# A minibinder against a packaged DNA stabilization protein

The target was a packaged DNA stabilization protein from Enterobacteriaceae, possibly a single domain of it. Its binding site consisted mainly of β-strands, with adjoining loops and short helical stretches.

Target sequence: QYRAESQPDGIIGIGTWRLFIVCFGSSTIEYFSLTGATTVGAALYVAQPSLMVQKGIAGSYCKTPFADSYAFISNPATGAPSVYIIGSGQVSPIASGSIEKILRSYTADELADGVMESLRFDAHELLIIHLPRHVLVYDASSSANGPQWC

Starting binder, 93 residues: DDDDDDDFRRLFKRIILRVFDRLLKGNKRKQEQEIEIKNGNFGLILRILIEDGIAIISIEPIRERDDDEEEYDSLVKSMLEKFIEVLREVLSQ

This is the structural model for those sequences.
């Protein structure tokens, strides 16, 4: 019947970070770097396994550049959904219990319709998450003292 | 109806500025607010919670009759989209 219109689930979104291409999948997030190859037929980009994240995203717009990296909503198909920031090859959760409770109140299809964006306002970097019945705003400056210790 | 869009945008702008004033001051105290929005034949409740650097904003229908309302889901989505439009306008200044 319809099956020819289905998108393959492997890659849900694509972004860039510094000199990497970032592929956001349903179960993993992978980083690809330029190889520097000049040989005909050589791959232009190569995966960086040491940077791979063993979490996927909930939908195509459930990621955004944030805090000099990326923030994303994790795929509910592989565990309880939450919000994470990627840094230094690891993910850090930023969702409180209240945020996680809200995310759990949505179906996977509803979360896939979510949209994340980041904006700078005054001296603050804000993460904004648009869900079918909620708008969530996170102020990155609330963790400013934390990064100074890392 | 004819000026309802401008009225909602002005209300949303005022709400957003107040929320951001509270959120960005770094106050860790929990703050909750409900704002009733009426426009002709429908009503909505805008719920705002601010805690620990997070603002949560939700829109819920006010139902005078205890009936199901798929049309209210569309209305809530439309109003959240307008809220987000105003939010972007405020933040881009």
């Amino acid at each position: 019947q319809y099956r020819a219109e289905s998108q393959p689930d492997g890659i849900i979104g694509i972004g860039t970070w510094r000199l990497f291409i970032v592929c956001f999948g349903s179960s993993t997030i992978e980083y690809f770097s330029l190889t520097g190859a000049t040989t005909v037929g050589a791959a232009l980009y190569v995966a960086q396994p040491s940077l791979m994240v063993q979490k996927g995203i909930a939908g195509s717009y459930c990621k955004t550049p944030f805090a000099d990296s990326y923030a994303f909503i994790s795929n509910p198909a592989t565990g309880a959904p939450s919000v994470y920031i990627i840094g230094s090859g690891q993910v850090s959760p930023i969702a409180s219990g209240s945020i996680e409770k809200i995310l759990r109140s949505y179906t996977a299809d509803e979360l896939a319709d979510g949209v994340m964006e980041s904006l700078r306002f005054d001296a603050h970097e804000l993460l904004i998450i648009h869900l079918p019945r909620h708008v969530l705003v996170y102020d990155a400056s609330s963790s400013a003292n934390g990064p100074q210790w890392c | 109806d004819d000026d309802d869009d401008d009225d909602f945008r002005r209300l949303f702008k005022r709400i957003i500025l107040r929320v951001f004033d509270r959120l960005l001051k770094g106050n860790k105290r929990k703050q909750e607010q409900e704002i009733e929005i009426k426009n002709g034949n429908f009503g909505l409740i805008l719920r705002i919670l601010i805690e620990d650097g997070i603002a949560i904003i939700s829109i819920e229908p006010i139902r005078e009759r205890d009936d199901d309302e798929e049309e209210y889901d569309s209305l809530v989505k439309s109003m959240l989209e307008k809220f987000i439009e105003v939010l972007r306008e405020v933040l881009s200044q």

All structures and rankings here came from computational prediction, and none was confirmed by experiment. Each candidate was compared with the parent, the best design up to that point. Mutations always refer to the binder.

## The helices and strand 3

In the starting model, binder strand 3 paired with the target's strand through backbone hydrogen bonds to V135, V137 and D139, while helices 1 and 2 contributed side chains.

The first candidate, L23Y/L24H, ranked worse. In helix 1, L23 had grazed target V137 and D139, and L24 had rested against target F121, H124 and D139. The variant could not be placed reliably, so its contacts were unknown. Polar rings may have suited this partly hydrophobic surface less well than leucines.

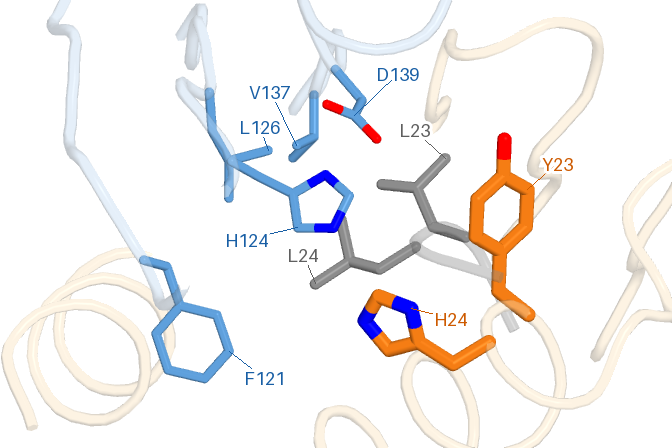
L23Y/L24H laid onto the parent's pose near target F121, H124, V137 and D139, with old side chains gray, new ones orange and target residues blue. Here and below, any dashes link polar atoms that lie close in one sampled model; a bond that most other predictions lack is treated as absent in the text.

S58F/L80N also ranked worse. S58 in strand 3 had touched target H134, and L80 in helix 2 had leaned on target R133. No dependable arrangement emerged to show whether the added bulk at 58 or the polar amide at 80 was responsible.

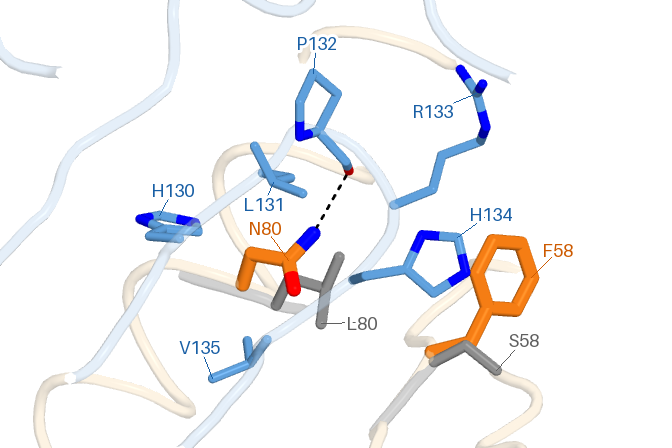
S58F/L80N beside target R133 and H134.

F83V, in helix 2, ranked worse as well. F83 had only brushed target V135, yet with valine the complex became uncertain. The large ring may have supported the binder's own core as well as the interface.

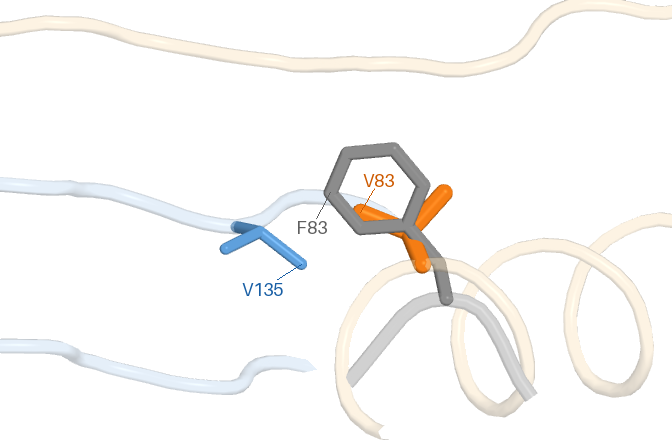
F83V next to target V135.

N39I/I59M ranked far better and became the parent. Position 39, in strand 1, had no consistent target contact before or after. In strand 3, I59 had scarcely reached target R133, whereas M59 formed a backbone hydrogen bond with it, extending the strand pairing. An unbranched side chain may have let the backbone settle closer, though the two mutations were never separated.

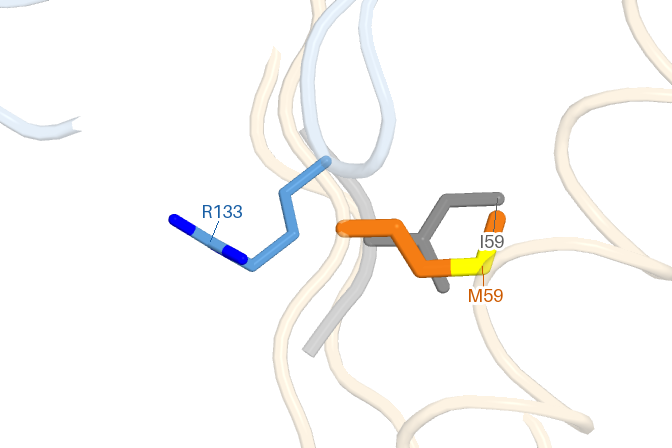
I59M alongside target R133.

I54T/R88V ranked far worse. I54, early in strand 3, had lightly touched target V137, and R88 in helix 2 had formed a salt bridge with target E117. Valine could not keep that charge pair and threonine offered less hydrophobic surface, but without a reliable model neither could be singled out.

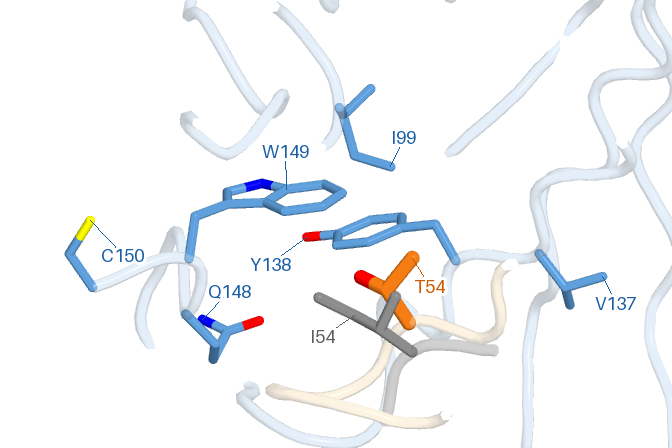
I54T near target I99, V137 and Y138.

With L24K/L87N, the ranking was again far worse. L24 had lain against target F121 and H124, and L87 in helix 2 against target I128. The new placement was uncertain. Charged or polar groups would probably have paid a price for shedding water at these contacts.

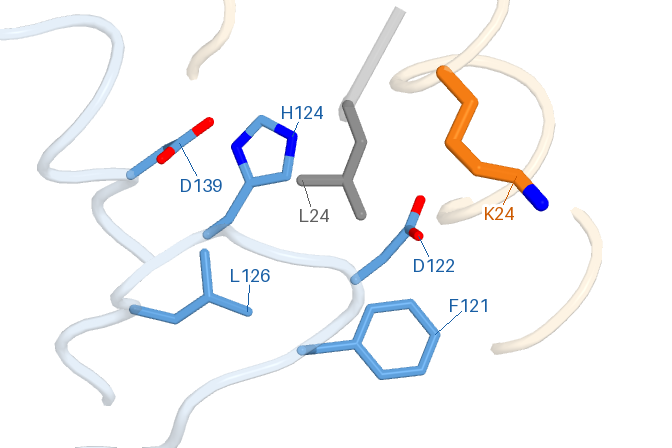
L24K laid onto the parent's pose near target F121, D122 and H124.

E51K/L87F ranked far worse too, and gave no trustworthy complex. E51 in strand 2 had made no regular contact with the target. Phenylalanine kept position 87 hydrophobic but may have been too bulky beside target I128; the charge reversal at 51 could also have contributed.

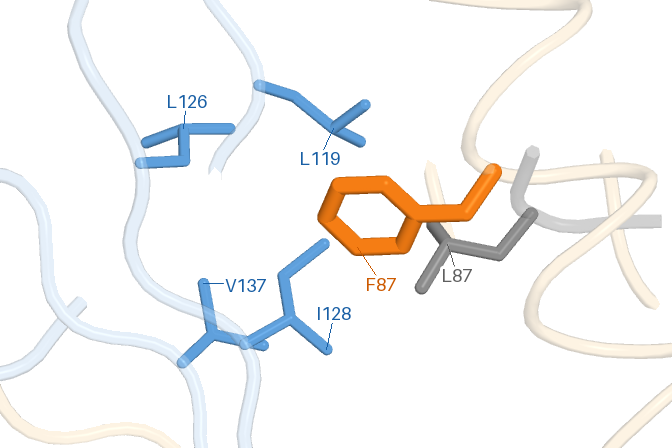
L87F among target L119, L126 and I128.

## Helix 2 and the target loop around R133

L80M ranked far better and was carried forward. Like leucine, methionine nestled against target R133 and H134, but contacts shifted elsewhere. Binder F20 and F83 gained packing with target V137 and V135, respectively, while binder I57 and L87 lost theirs with V135 and I128. The flexible side chain plausibly let the helices seat more comfortably.

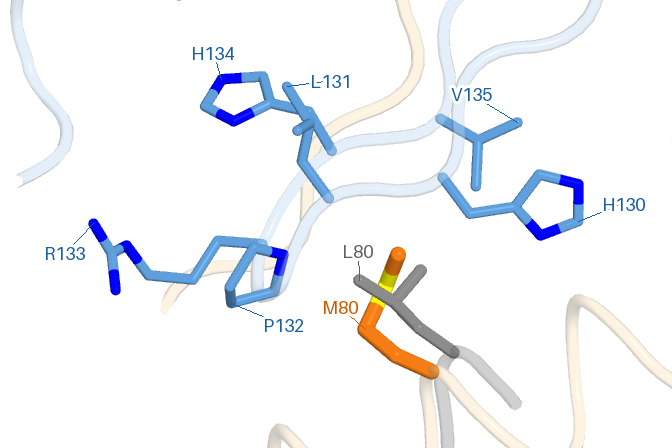
L80M against target R133 and H134.

E51Q/I84R ranked better and became the next parent. Position 51 still had no lasting target contact. In helix 2, R84 kept the contact that I84 had made with target H130 and added a hydrogen bond to the backbone of target L131. Arginine can pack with its aliphatic stem while its tip donates to a carbonyl, an attractive explanation, although E51Q may have shared the credit.

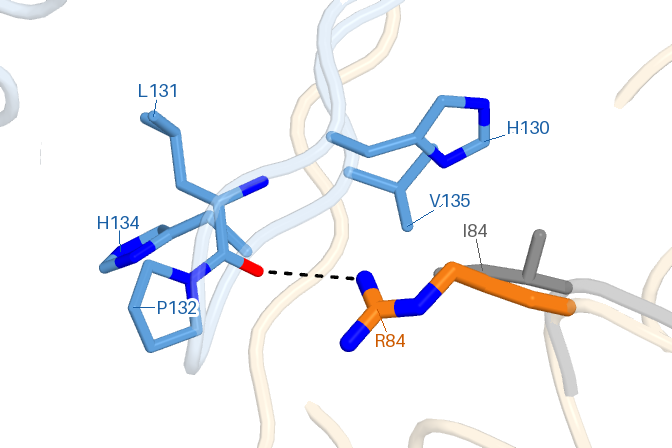
I84R near target H130 and L131.

## Along the paired strand and helix 1

I54L ranked about the same, so the parent was kept. Isoleucine had skimmed target V137, Y138 and C150, whereas leucine settled against target I99. One hydrophobic contact apparently served as well as the other.

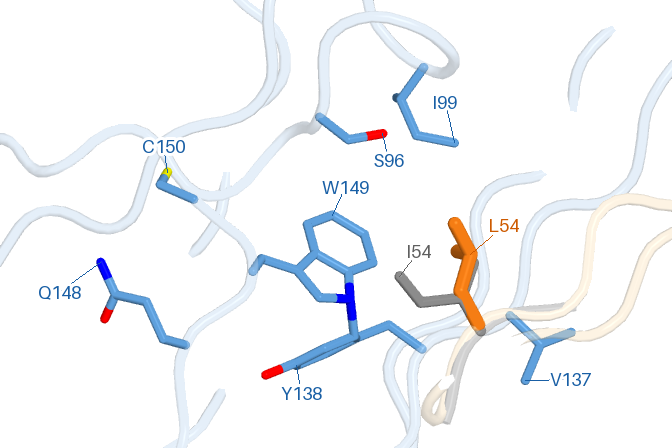
I54L near target I99, V137, Y138 and C150.

M59D ranked far worse. M59 had made the backbone hydrogen bond to target R133, and with aspartate the binder could no longer be positioned with confidence. The nearby arginine evidently did not make an acid welcome. Aspartate's low preference for β-strands may have unsettled the end of the pairing.

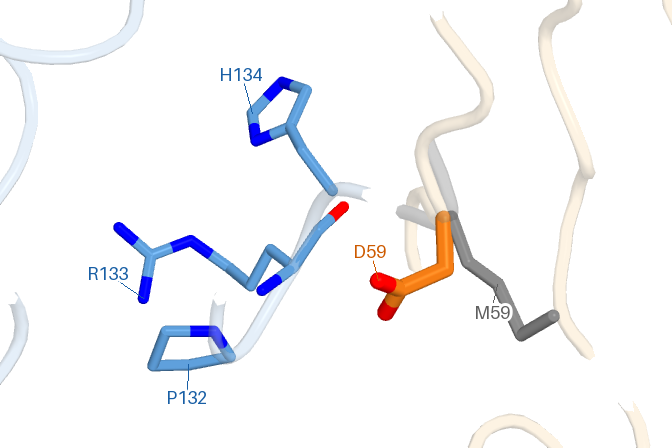
M59D beside target P132, R133 and H134.

The candidate I54Y/I57R ranked worse. The binder adopted a different pose, in which neither residue held a consistent target contact. Gone were I54's light contacts and I57's backbone hydrogen bond with target V135. Larger, more polar side chains may have been hard to fit along the paired strand.

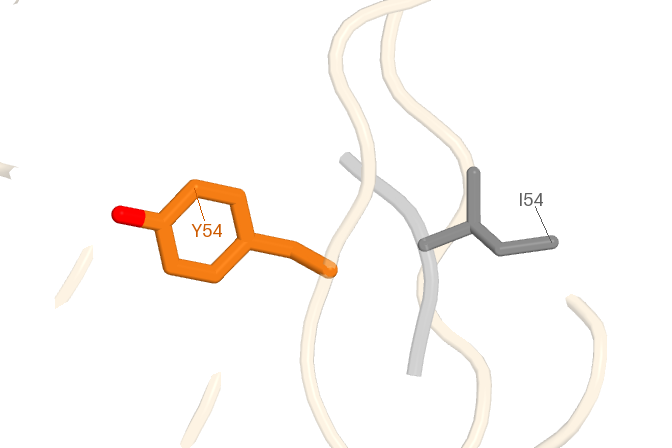
I54Y with the old binder laid onto the new pose, where no target residue is close enough to be drawn.

F20M/D52G left the ranking essentially unchanged and was not adopted. In helix 1, F20 had spanned target F121, L126 and V137, while M20 reached only F121. In the loop before strand 3, D52 had lacked a stable contact, but the backbone of G52 hydrogen-bonded to target S142 and N145. A gain from the pliable glycine may have offset the lost packing.

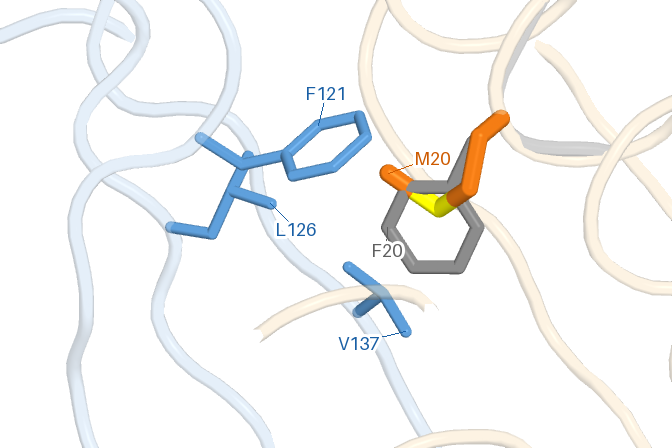
F20M facing target F121, L126 and V137.

I57M likewise ranked level with the parent, which stayed in place. Methionine retained the backbone hydrogen bond to target V135 and added side-chain contact with it. The extra contact brought no evident benefit, suggesting that the backbone pairing mattered more here.

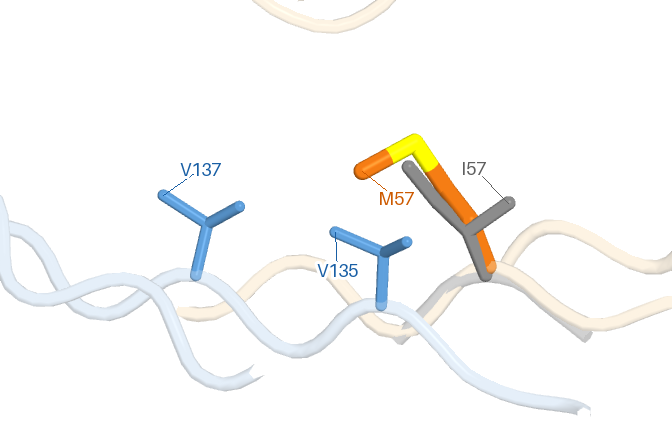
I57M near target V135 and V137.

L24Q ranked worse. Leucine had covered target F121, D122 and H124, but glutamine touched only H124. This single mutation suggested that position 24 needed a nonpolar side chain to stay against the F121 ring.

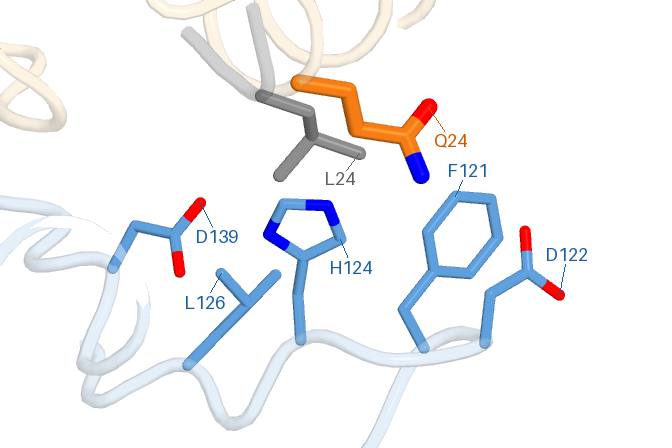
L24Q beside target F121, D122 and H124.

## Across the strand and its flanking helices

M59R/R84D ranked far worse. R59 kept the backbone bond to target R133 and added hydrogen bonds to the backbone of target L131 and P132, but D84 lost arginine's contacts with H130 and L131. Binder S58 and M80 also came away from the target's R133–H134 segment, while binder L87 and V90 gained contact with target V135 and F121, respectively. Helix 2 seemed to have shifted, perhaps because aspartate was too short and could not donate to a carbonyl.

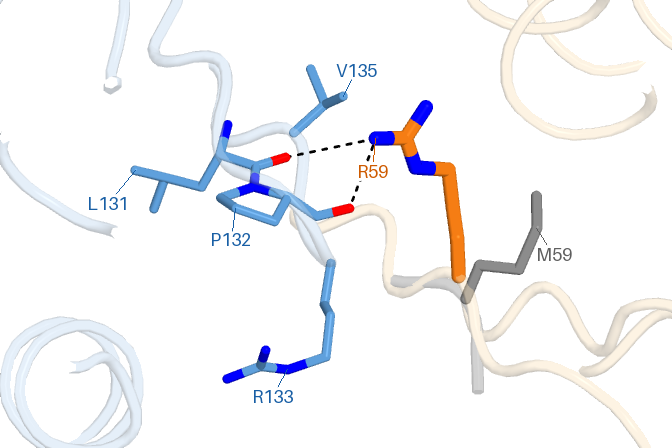
M59R near target L131, P132 and R133.

For L24E/S58F, the ranking was also far worse. E24 retained only target H124, losing F121 and D122, whose negative charge may have repelled it. F58 touched target H134 as serine had. Binder I54 gained contact with target I99, and binder D73 and V76 engaged target R133, the former through a salt bridge. These additions apparently did not compensate for the changes at 24, the loss of M59's backbone bond to R133 and the parting of F20 from target V137.

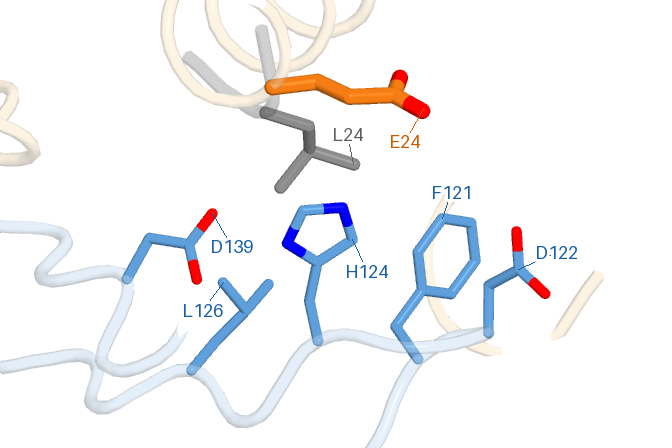
L24E beside target F121, D122 and H124.

A55Y/F83L ranked far worse. In strand 3, Y55 preserved the backbone hydrogen bond to target V137 but lost alanine's side-chain packing there, and L83 no longer held target V135. Binder L23 also lost V137, although I54 gained target I99. Tyrosine may have crowded a space suited to a methyl group while leucine underfilled the space left by phenylalanine.

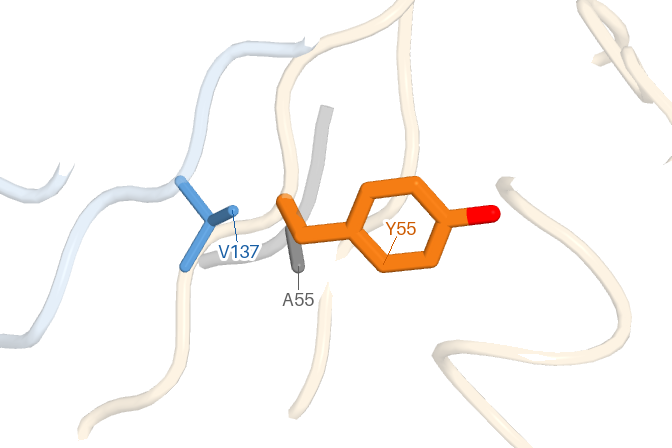
A55Y next to target V137.

## What the target wants from a binder

The best design carried N39I/E51Q/I59M/L80M/I84R. It ranked far better than the start, and its interface was predicted with confidence.

Final sequence: DDDDDDDFRRLFKRIILRVFDRLLKGNKRKQEQEIEIKIGNFGLILRILIQDGIAIISMEPIRERDDDEEEYDSLVKSMMEKFREVLREVLSQ

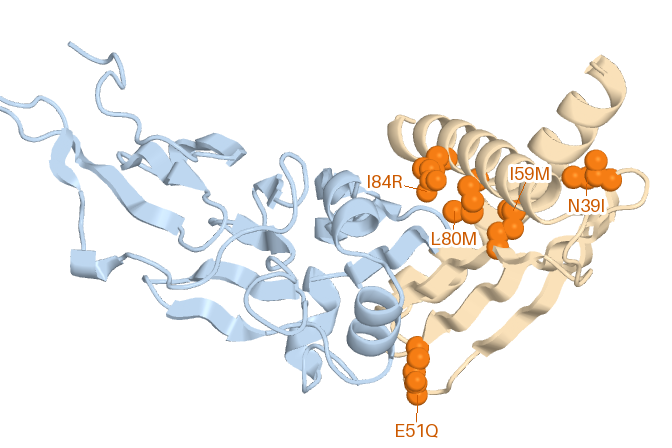
The whole final complex, with the target pale blue, the binder pale orange and side chains that differ from the start shown as orange spheres.

The predictions favored an extended strand pairing, with the backbones of binder G53, A55, I57 and M59 bonded to target D139, V137, V135 and R133, respectively. Along that strand, the preferred designs had a small residue at 55, an aliphatic one at 54, isoleucine or methionine at 57, and methionine at 59. Binder I56 lay against target I99, I102 and L136, and S58 against H134, though I56 was never varied.

Beside the strand, the models favored hydrophobic cover. Binder F20, L23, L24 and L91 together covered the target patch formed by L119, F121, L126 and V137, and F83 met target V135. Near the target loop, long, flexible side chains fared best: methionine at 80 against R133 and H134, and arginine at 84 reaching H130 and the L131 backbone.

The clearest things to avoid, each shown by a single mutation, were glutamine at 24, aspartate at 59 and valine at 83. Paired mutations argued more tentatively against other polar residues at 24, bulky rings at 55 and 58, an acid at 84, and replacing L87. Added contacts did not by themselves improve the ranking, and the predictions favored keeping the strand pairing and its hydrophobic cover intact together.